# Designing a minibinder for a ribosomal subunit interface protein

Target, a ribosomal subunit interface protein from Pseudomonadota: MQVQLNTDKSIVGSPGLQQHVQQLLEHELKHLAKEITRIEVHLNDESSSRSGADDKRCLLEARVAKMQPFSAEHRASSIDLAINGAAEQLSRAVKSALEKTDTAAKRAVSIKHMDHGQAPE

Starting binder: SKYRVGSIIVPKKYAKEVEKAAKKEAKKLGAELEIEEDDDGYVDYTVEAEIEDEDEAEEIIDALRDLVKEILDEKGVSSAAYPSYVED

A model of the two together, with the target as the first chain:
């Protein structure tokens, strides 16, 4: 999967950060690597406009083959925690969508096999 | 045809406020919400609508996503997810 990193002015983008983010996402999303083709990552430091401990934000926008894009976000006290939390939410969303699609296909096959003898009233 | 145009996943703590606003906006767009809670303390609002093509589905889910993001940003919510279009 391809990873594109975008940062705001408060977070210094570097090749090292790009590589780090790519490694985190490849690890956290390993089970979905065949499904996800591209992820856009947006990192923000909200410490100047937001009080509290969770002032780092990660937004992931993922392209899954033949589906509309997925998005997930998480705010945390560090960049790594924000990325990991967003990746967990993204994984939940993609798995949910795939499960709903797979369930619909299984239901359609089952109906055809039953010969209408057990159709709903 | 009625399709699942997408989902919105929010923390259960904020679900009632999000649900109220999201149902109002969904009704304006001609869409319905199916509500499911998961084991991790999140609520999944599956969006269903009568649509003619994928562009219409994208418009509906984008509008609901933007509304929910605005509400959650005001609350300082730590996480949310917005699954993409799924056909029935």
């Amino acid at each position: 999967m391809q990873v594109q990193l975008n940062t705001d002015k408060s977070i210094v983008g570097s090749p090292g950060l790009q590589q780090h983010v790519q490694q985190l996402l490849e690890h956290e999303l390993k089970h979905l690597a065949k499904e996800i083709t591209r992820i856009e990552v947006h990192l923000n430091d909200e410490s100047s406009s937001r009080s509290g401990a969770d002032d780092k934000r990660c937004l992931l926008e993922a392209r899954v083959a033949k589906m509309q894009p997925f998005s997930a976000e998480h705010r945390a006290s560090s960049i790594d925690l924000a990325i990991n939390g967003a990746a967990e939410q993204l994984s939940r969303a993609v798995k949910s969508a795939l499960e709903k699609t797979d369930t619909a296909a299984k239901r359609a096959v089952s109906i055809k096999h039953m010969d209408h003898g057990q159709a709903p009233e | 045809s009625k399709y699942r145009v997408g989902s919105i996943i929010v923390p259960k703590k904020y679900a009632k406020e999000v649900e109220k606003a999201a149902k109002k906006e969904a009704k304006k767009l001609g869409a319905e919400l199916e509500i499911e809670e998961d084991d991790d303390g999140y609520v999944d609002y599956t969006v269903e609508a009568e649509i003619e093509d994928e562009d219409e589905a994208e418009e509906i889910i984008d509008a609901l996503r933007d509304l929910v993001k605005e509400i959650l940003d005001e609350k300082g919510v730590s996480s949310a997810a917005y699954p993409s279009y799924v056909e029935d």

Nothing was measured in a lab; every structure and outcome below is a computed prediction.

## Design 1: Asp73 to Glu, Ala80 to Ile, Ala81 to Trp, Tyr82 to Asp

These binder mutations, one in helix 2 and three in strand 4, were expected to hurt. Neither this design nor the start had a reliable placement on the target, so contacts could not explain the difference. The start remained the running best.

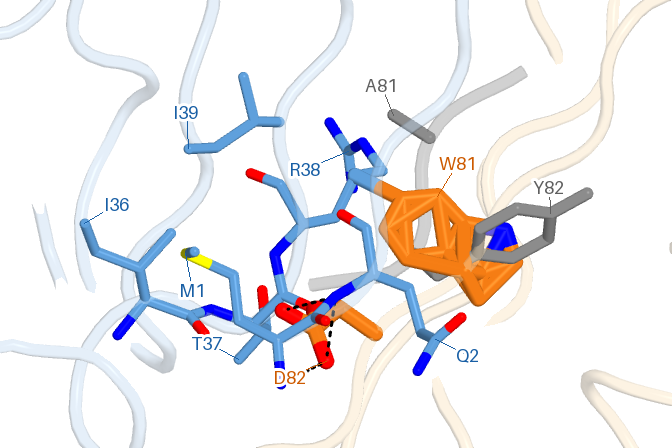
Tyr82 to Asp and Ala81 to Trp near target Ile36 to Ile39, with the old binder overlaid on the new pose (old side chains gray, new orange, target blue). Here and below, any dashes link polar atoms that lie close in one sampled model; the text goes by what most predictions agree on, which may be fewer bonds.

## Design 2: Glu58 to Leu, Ala81 to Val, Tyr82 to Phe, Pro83 to Thr

Predicted binding was reduced. Helix 2 lost a charge and strand 4 gained residues that generally suit β-structure, but no dependable interface emerged. The start was kept.

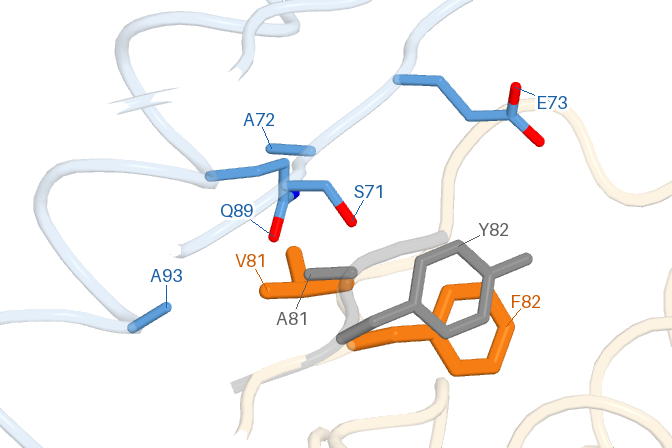
Ala81 to Val and Tyr82 to Phe with target Ser71, Ala72, Glu73 and Gln89.

## Design 3: Asp40 to Leu, Val77 to Pro, Pro83 to Gln, Val86 to Ser

The calculation disfavored this set of three loop mutations and one in strand 4. The binder's position stayed uncertain, leaving the cause unknown, and the mutations were dropped.

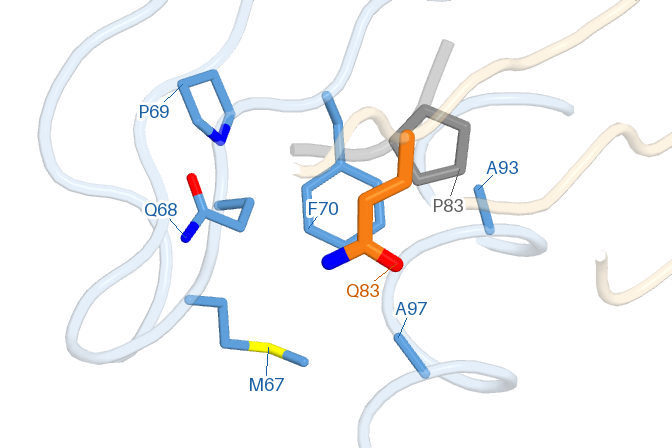
Pro83 to Gln with target Met67, Gln68, Pro69 and Phe70.

## Design 4: Lys69 to Arg, Ala80 to Leu

This design was predicted to bind more weakly than the start. Exchanging positive side chains in helix 2 and enlarging one in strand 4 gave no trustworthy contacts to interpret. Neither mutation was kept.

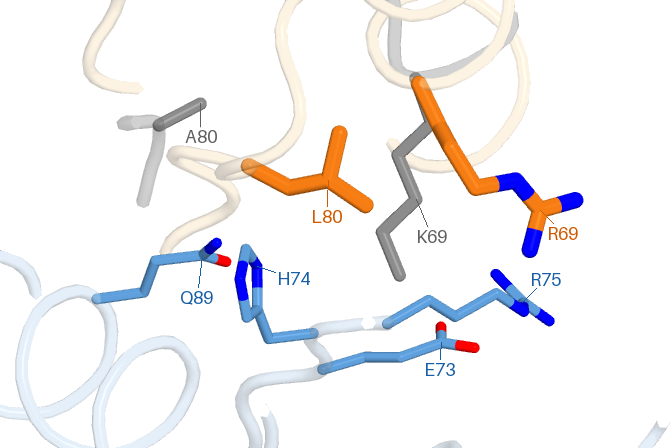
Ala80 to Leu and Lys69 to Arg near target Glu73 and Arg75, with the old binder overlaid on the new pose.

## Design 5: Thr46 to Asn, Glu54 to Tyr, Ser78 to Thr, Tyr85 to Phe

A weaker binder was expected. The mutations were scattered over strand 3, helix 2 and two loops, and without a settled complex none could be blamed. The start stayed in place.

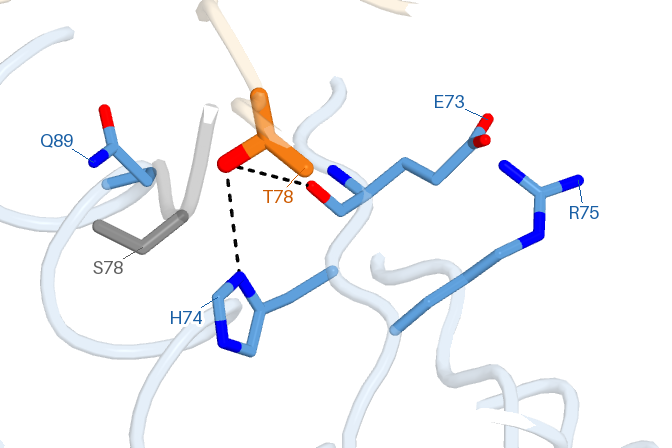
Ser78 to Thr near target His74 and Arg75, with the old binder overlaid on the new pose.

## Design 6: Asp40 to Tyr, Ser78 to Trp, Ala81 to Tyr

These mutations were expected to hurt and were discarded. Aromatic rings can bury much surface, but adding two in loops and one in strand 4 did not define a binding site.

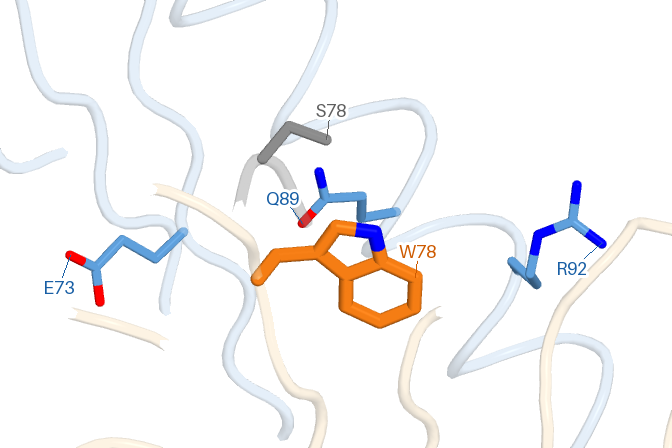
Ser78 to Trp near target Glu73, Gln89 and Arg92, with the old binder overlaid on the new pose.

## Design 7: Ala80 to Leu, Pro83 to Ala, Glu87 to Val

Predicted binding was improved, and this became the running best. A well-defined complex appeared, with binder strand 4 along a target strand. The backbone of Leu80 hydrogen-bonded to that of target Glu73, Ala83 rested against target Phe70, and Val87, in the terminal loop, grazed target Thr101.

Proline lacks a backbone NH and can disrupt strand pairing, so removing it may have helped. However, other replacements at 83 had brought no gain in designs 2 and 3, nor had Leu80 in design 4. The credit belonged to the combination.

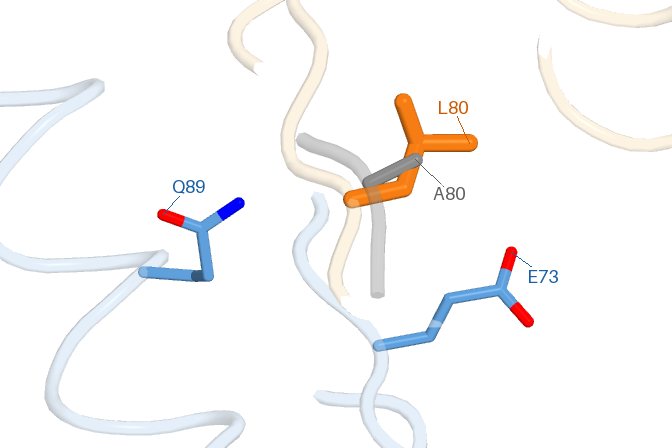
Ala80 to Leu with target Glu73 and Gln89.

## Design 8: Leu80 to Asn, Ser84 to Gln

The calculation disfavored these strand 4 mutations, so design 7 stood. Leu80 had paired with target Glu73 and Ser84 had brushed target Gln68; now the placement was unreliable. Asparagine is a poor strand former and might have loosened the pairing, though its effect was not isolated.

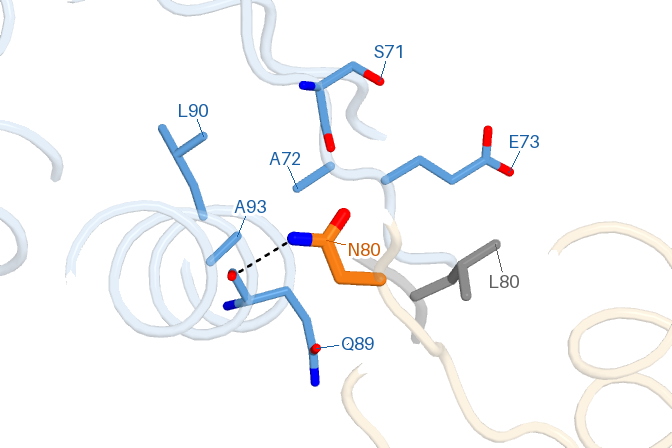
Leu80 to Asn with target Ser71, Ala72, Glu73 and Gln89.

## Design 9: Thr46 to Gln, Asp73 to Trp

Predicted binding was reduced, and the pair was dropped. Thr46 in strand 3 had lain against target Lys100, while binder Asp73 in helix 2 had formed a salt bridge with target Arg75. Tryptophan cannot supply that negative charge, one plausible reason the complex became uncertain.

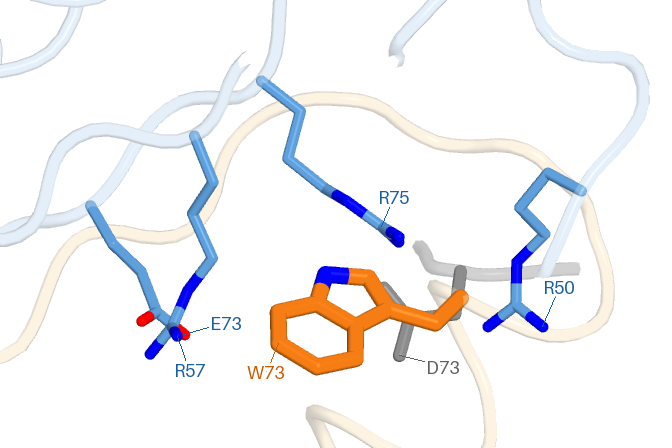
Asp73 to Trp with target Arg57, Glu73 and Arg75.

## Design 10: Val10 to Leu, Asp44 to Tyr, Leu80 to Thr

This design was expected to be a much weaker binder and was set aside. Asp44 in strand 3 had hydrogen-bonded to target Ser96 and formed a salt bridge with target Lys100. Replacing it with a bulky, neutral ring could explain why no clear pose survived. Yet Leu80 on the pairing strand also changed, as did Val10, which had no steady target contact.

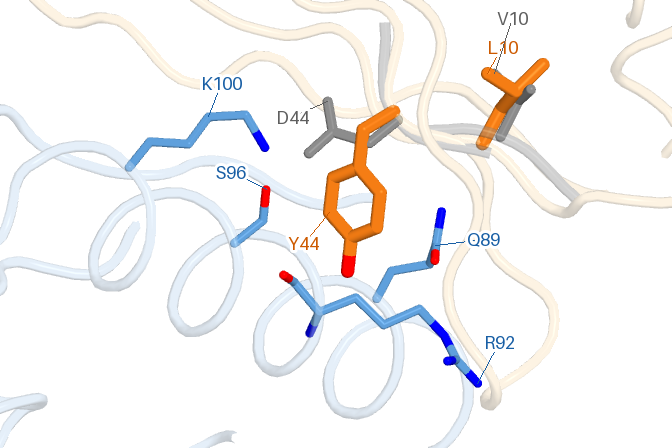
Asp44 to Tyr and Val10 to Leu, overlaid on the earlier pose, with target Arg92, Ser96 and Lys100.

## Design 11: Tyr42 to Glu, Thr46 to Ala, Ser79 to Gly, Val87 to Arg

Predicted binding fell sharply, leaving design 7 ahead. All four positions had touched the target: Tyr42 in strand 3 lay on target Gln89 and Arg92, Thr46 on target Lys100, and Val87 lightly on target Thr101. Ser79 in strand 4 had hydrogen-bonded to target His74 and Gln89. Removing a ring and two hydroxyl-bearing side chains together may have cost too much, and the binder no longer docked convincingly.

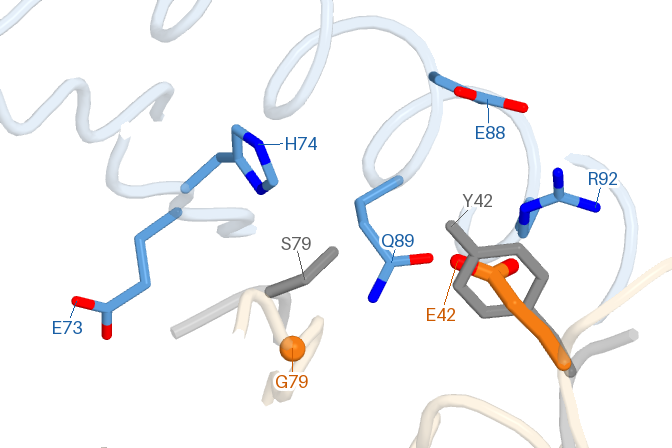
Ser79 to Gly and Tyr42 to Glu, overlaid on the earlier pose, with target His74, Gln89 and Arg92.

## Design 12: Leu80 to Tyr, Tyr82 to Trp

Predicted binding was essentially unchanged, so design 7 was retained. Both strand 4 positions kept their backbone bonds, 80 to target Glu73 and 82 to target Ser71. Trp82 packed on that serine as tyrosine had, while Tyr80 added packing and a hydrogen bond to the glutamate. Binder Tyr42 and Ser79 also gained contacts. These positions apparently had room for large rings, but extra contacts brought no clear benefit.

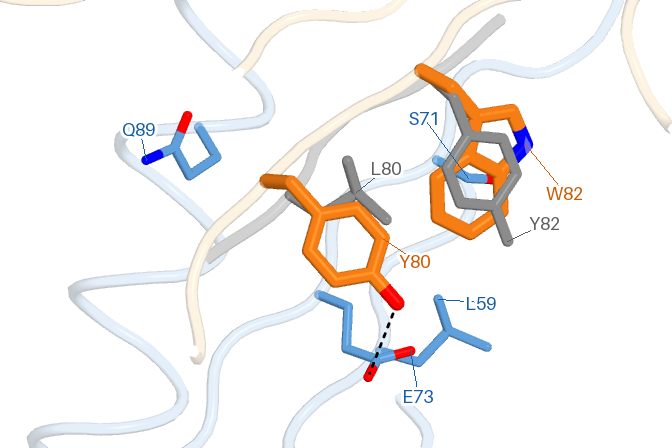
Tyr82 to Trp and Leu80 to Tyr with target Leu59, Ser71 and Glu73.

## Design 13: Tyr42 to Asp, Ala81 to Leu

The calculation strongly disfavored this pair, which left no reliable complex and was dropped. Aspartate removed the ring that had covered target Gln89 and Arg92. Ala81 had nestled between target Ala72, in the strand, and Gln89, in the helix, a space probably too tight for leucine. Side chains alternate faces along a strand, so room at 80 and 82 did not imply room at 81.

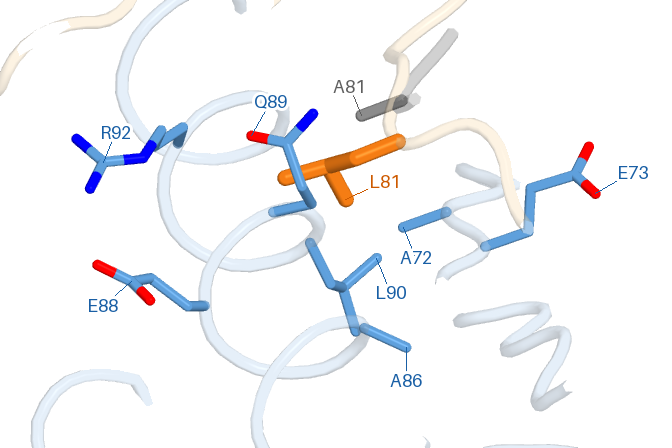
Ala81 to Leu, overlaid on the earlier pose, with target Ala72, Gln89 and Leu90.

## Design 14: Tyr42 to Asp, Ser78 to Thr

Weaker binding was predicted, and design 7 stood. Loop residue Ser78 had packed on target Arg75 and bonded to its backbone, but the new pose was uncertain. All three designs with an acid at binder position 42 had now lost ground, suggesting that a negative charge could not replace the ring, even beside target Arg92. Each had carried other mutations too.

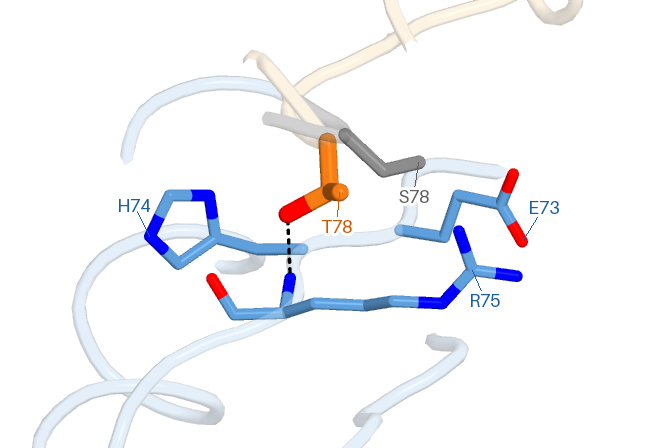
Ser78 to Thr with target Glu73, His74 and Arg75.

## Design 15: Val87 to Met, Asp88 to Asn

These terminal mutations were expected to help and gave a new running best. Where Val87 had only grazed target Thr101, the longer, flexible Met87 packed against both it and target Lys100. Asn88 lightly touched target Ala104, whereas the aspartate had made no steady contact. Better coverage of the target helix was a plausible explanation.

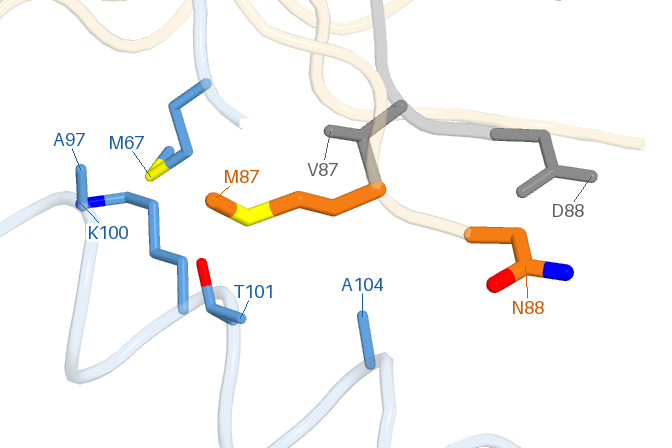
Val87 to Met and Asp88 to Asn with target Lys100, Thr101 and Ala104.

## Design 16: Ser7 to Leu, Ser78 to Gly

This design was predicted to bind more tightly and became the running best. In strand 1, Ser7 had made no lasting contact, but Leu7 packed on target Ala93, a small nonpolar patch suited to leucine. Gly78 gave up serine's packing on target Arg75 while forming backbone-to-backbone bonds with target His74 and Arg75, perhaps aided by its flexibility.

Elsewhere, binder Glu36 replaced Asp44 as the salt-bridge partner of target Lys100, and binder Tyr42 added contacts with target Glu88 and Arg92. Either mutation could have driven the gain.

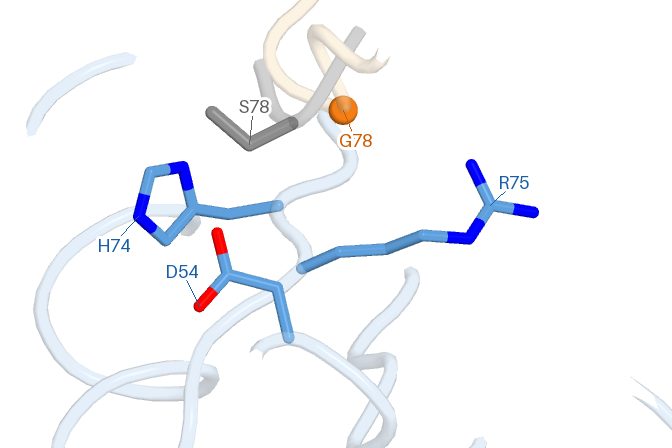
Ser78 to Gly with target Asp54, His74 and Arg75.

## Design 17: Ile9 to Phe, Ala83 to Gln

Predicted binding was greatly reduced, so design 16 was kept. Ile9 in strand 1 had packed on target Arg92 and Ala93; Phe9 contacted target Phe70 and Ala93 instead. Gln83 still lay on target Phe70 and added a hydrogen bond to the backbone of target Gln68.

The binder shifted, however, and despite some new contacts, Leu7 left target Ala93 and Tyr42 lost its recent gains. Two larger side chains beside the same target ring may have pushed the binder out of place.

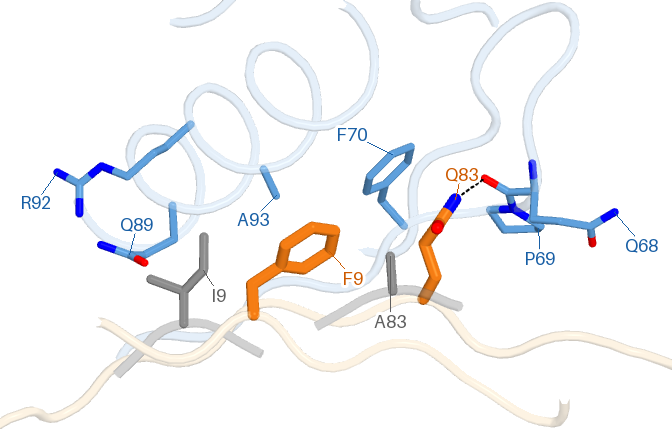
Ile9 to Phe and Ala83 to Gln with target Gln68, Phe70, Arg92 and Ala93.

## Design 18: Ala81 to Gln, Tyr82 to Trp

A much weaker binder was expected, and neither mutation was kept. Ala81 had packed on target Ala72 and Gln89, and Tyr82 had paired with target Ser71; now no credible pose remained. Because Trp82 had been tolerated in design 12, crowding by Gln81 was the likelier cause.

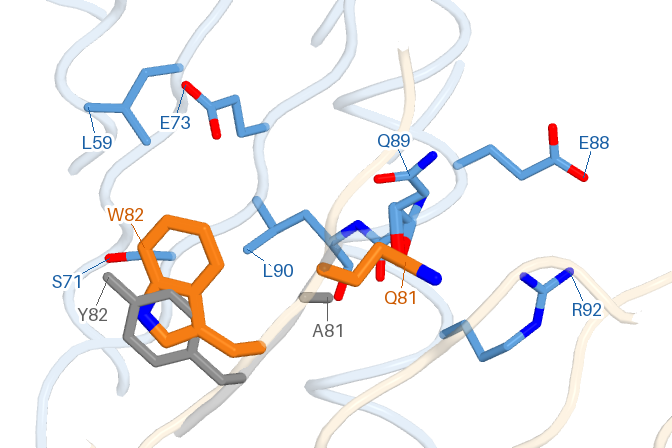
Ala81 to Gln and Tyr82 to Trp with target Ser71, Glu73 and Gln89.

## Design 19: Asp40 to Glu, Asp53 to Ser, Leu67 to Val, Lys69 to Arg

The calculation strongly favored this design, and all four mutations were carried forward. Loop residue Glu40 kept aspartate's salt bridge to target Arg92 but lost its packing there. In helix 2, Arg69 kept the bridge to target Glu73, with its positive charge now near target Arg57 instead of Arg75. Positions 53 and 67 had no steady target contact before or after.

Binder Ile9 gained a backbone hydrogen bond with target Gln89, Leu80 packed on target Glu73, and Asp44 switched its salt bridge from target Arg92 to Lys100. Tyr42 lost two contacts. These modest rearrangements did not clearly explain so large a gain.

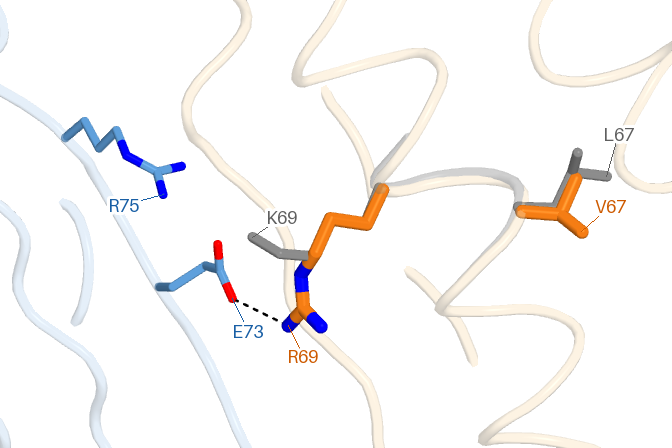
Lys69 to Arg and Leu67 to Val with target Glu73 and Arg75.

## The overall best

Design 19 combined its own mutations with those of designs 7, 15 and 16. It had a confidently modelled interface and was predicted to bind far more tightly than the start.

Final binder: SKYRVGLIIVPKKYAKEVEKAAKKEAKKLGAELEIEEDDEGYVDYTVEAEIESEDEAEEIIDALRDVVREILDEKGVGSLAYASYVMN

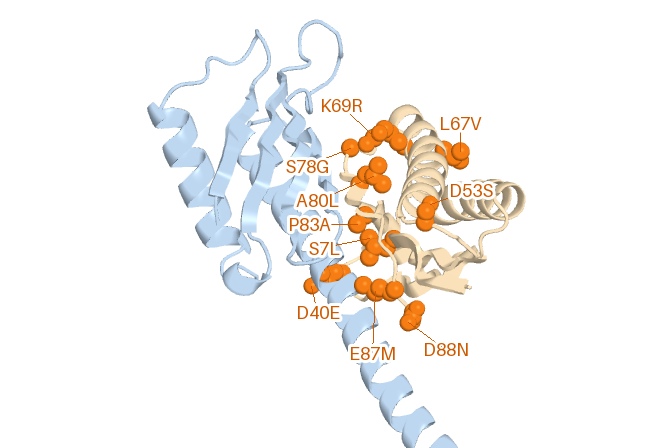
The final complex, with the target pale blue, the binder pale orange and side chains differing from the start as orange spheres.

## What this target wants from a binder

The predictions favored a binder that paired with the target's strand and covered the neighboring helix. Binder Gly78, Leu80 and Tyr82 bonded to the backbones of target Arg75, Glu73 and Ser71, while Ser79 hydrogen-bonded to target His74 and Gln89. Large side chains were tolerated at binder positions 80 and 82, whereas alanine was preferred at 81 and 83.

Along the target helix, the favored designs placed binder Leu7 and Ile9 over target Ala93, Tyr42 over target Gln89 and Arg92, and Tyr85 and Met87 around target Ala97. Charged partners completed the interface: binder Asp38 and Glu40 for target Arg92, Asp44 for target Lys100, Asp73 for target Arg75, and Arg69 for target Glu73.

The calculations argued against enlarging binder positions 9, 81 or 83, trading the ring at 42 for an acid, and replacing the acids at 44 or 73 with aromatics. Because every design changed several residues, these preferences remained inferences about individual positions.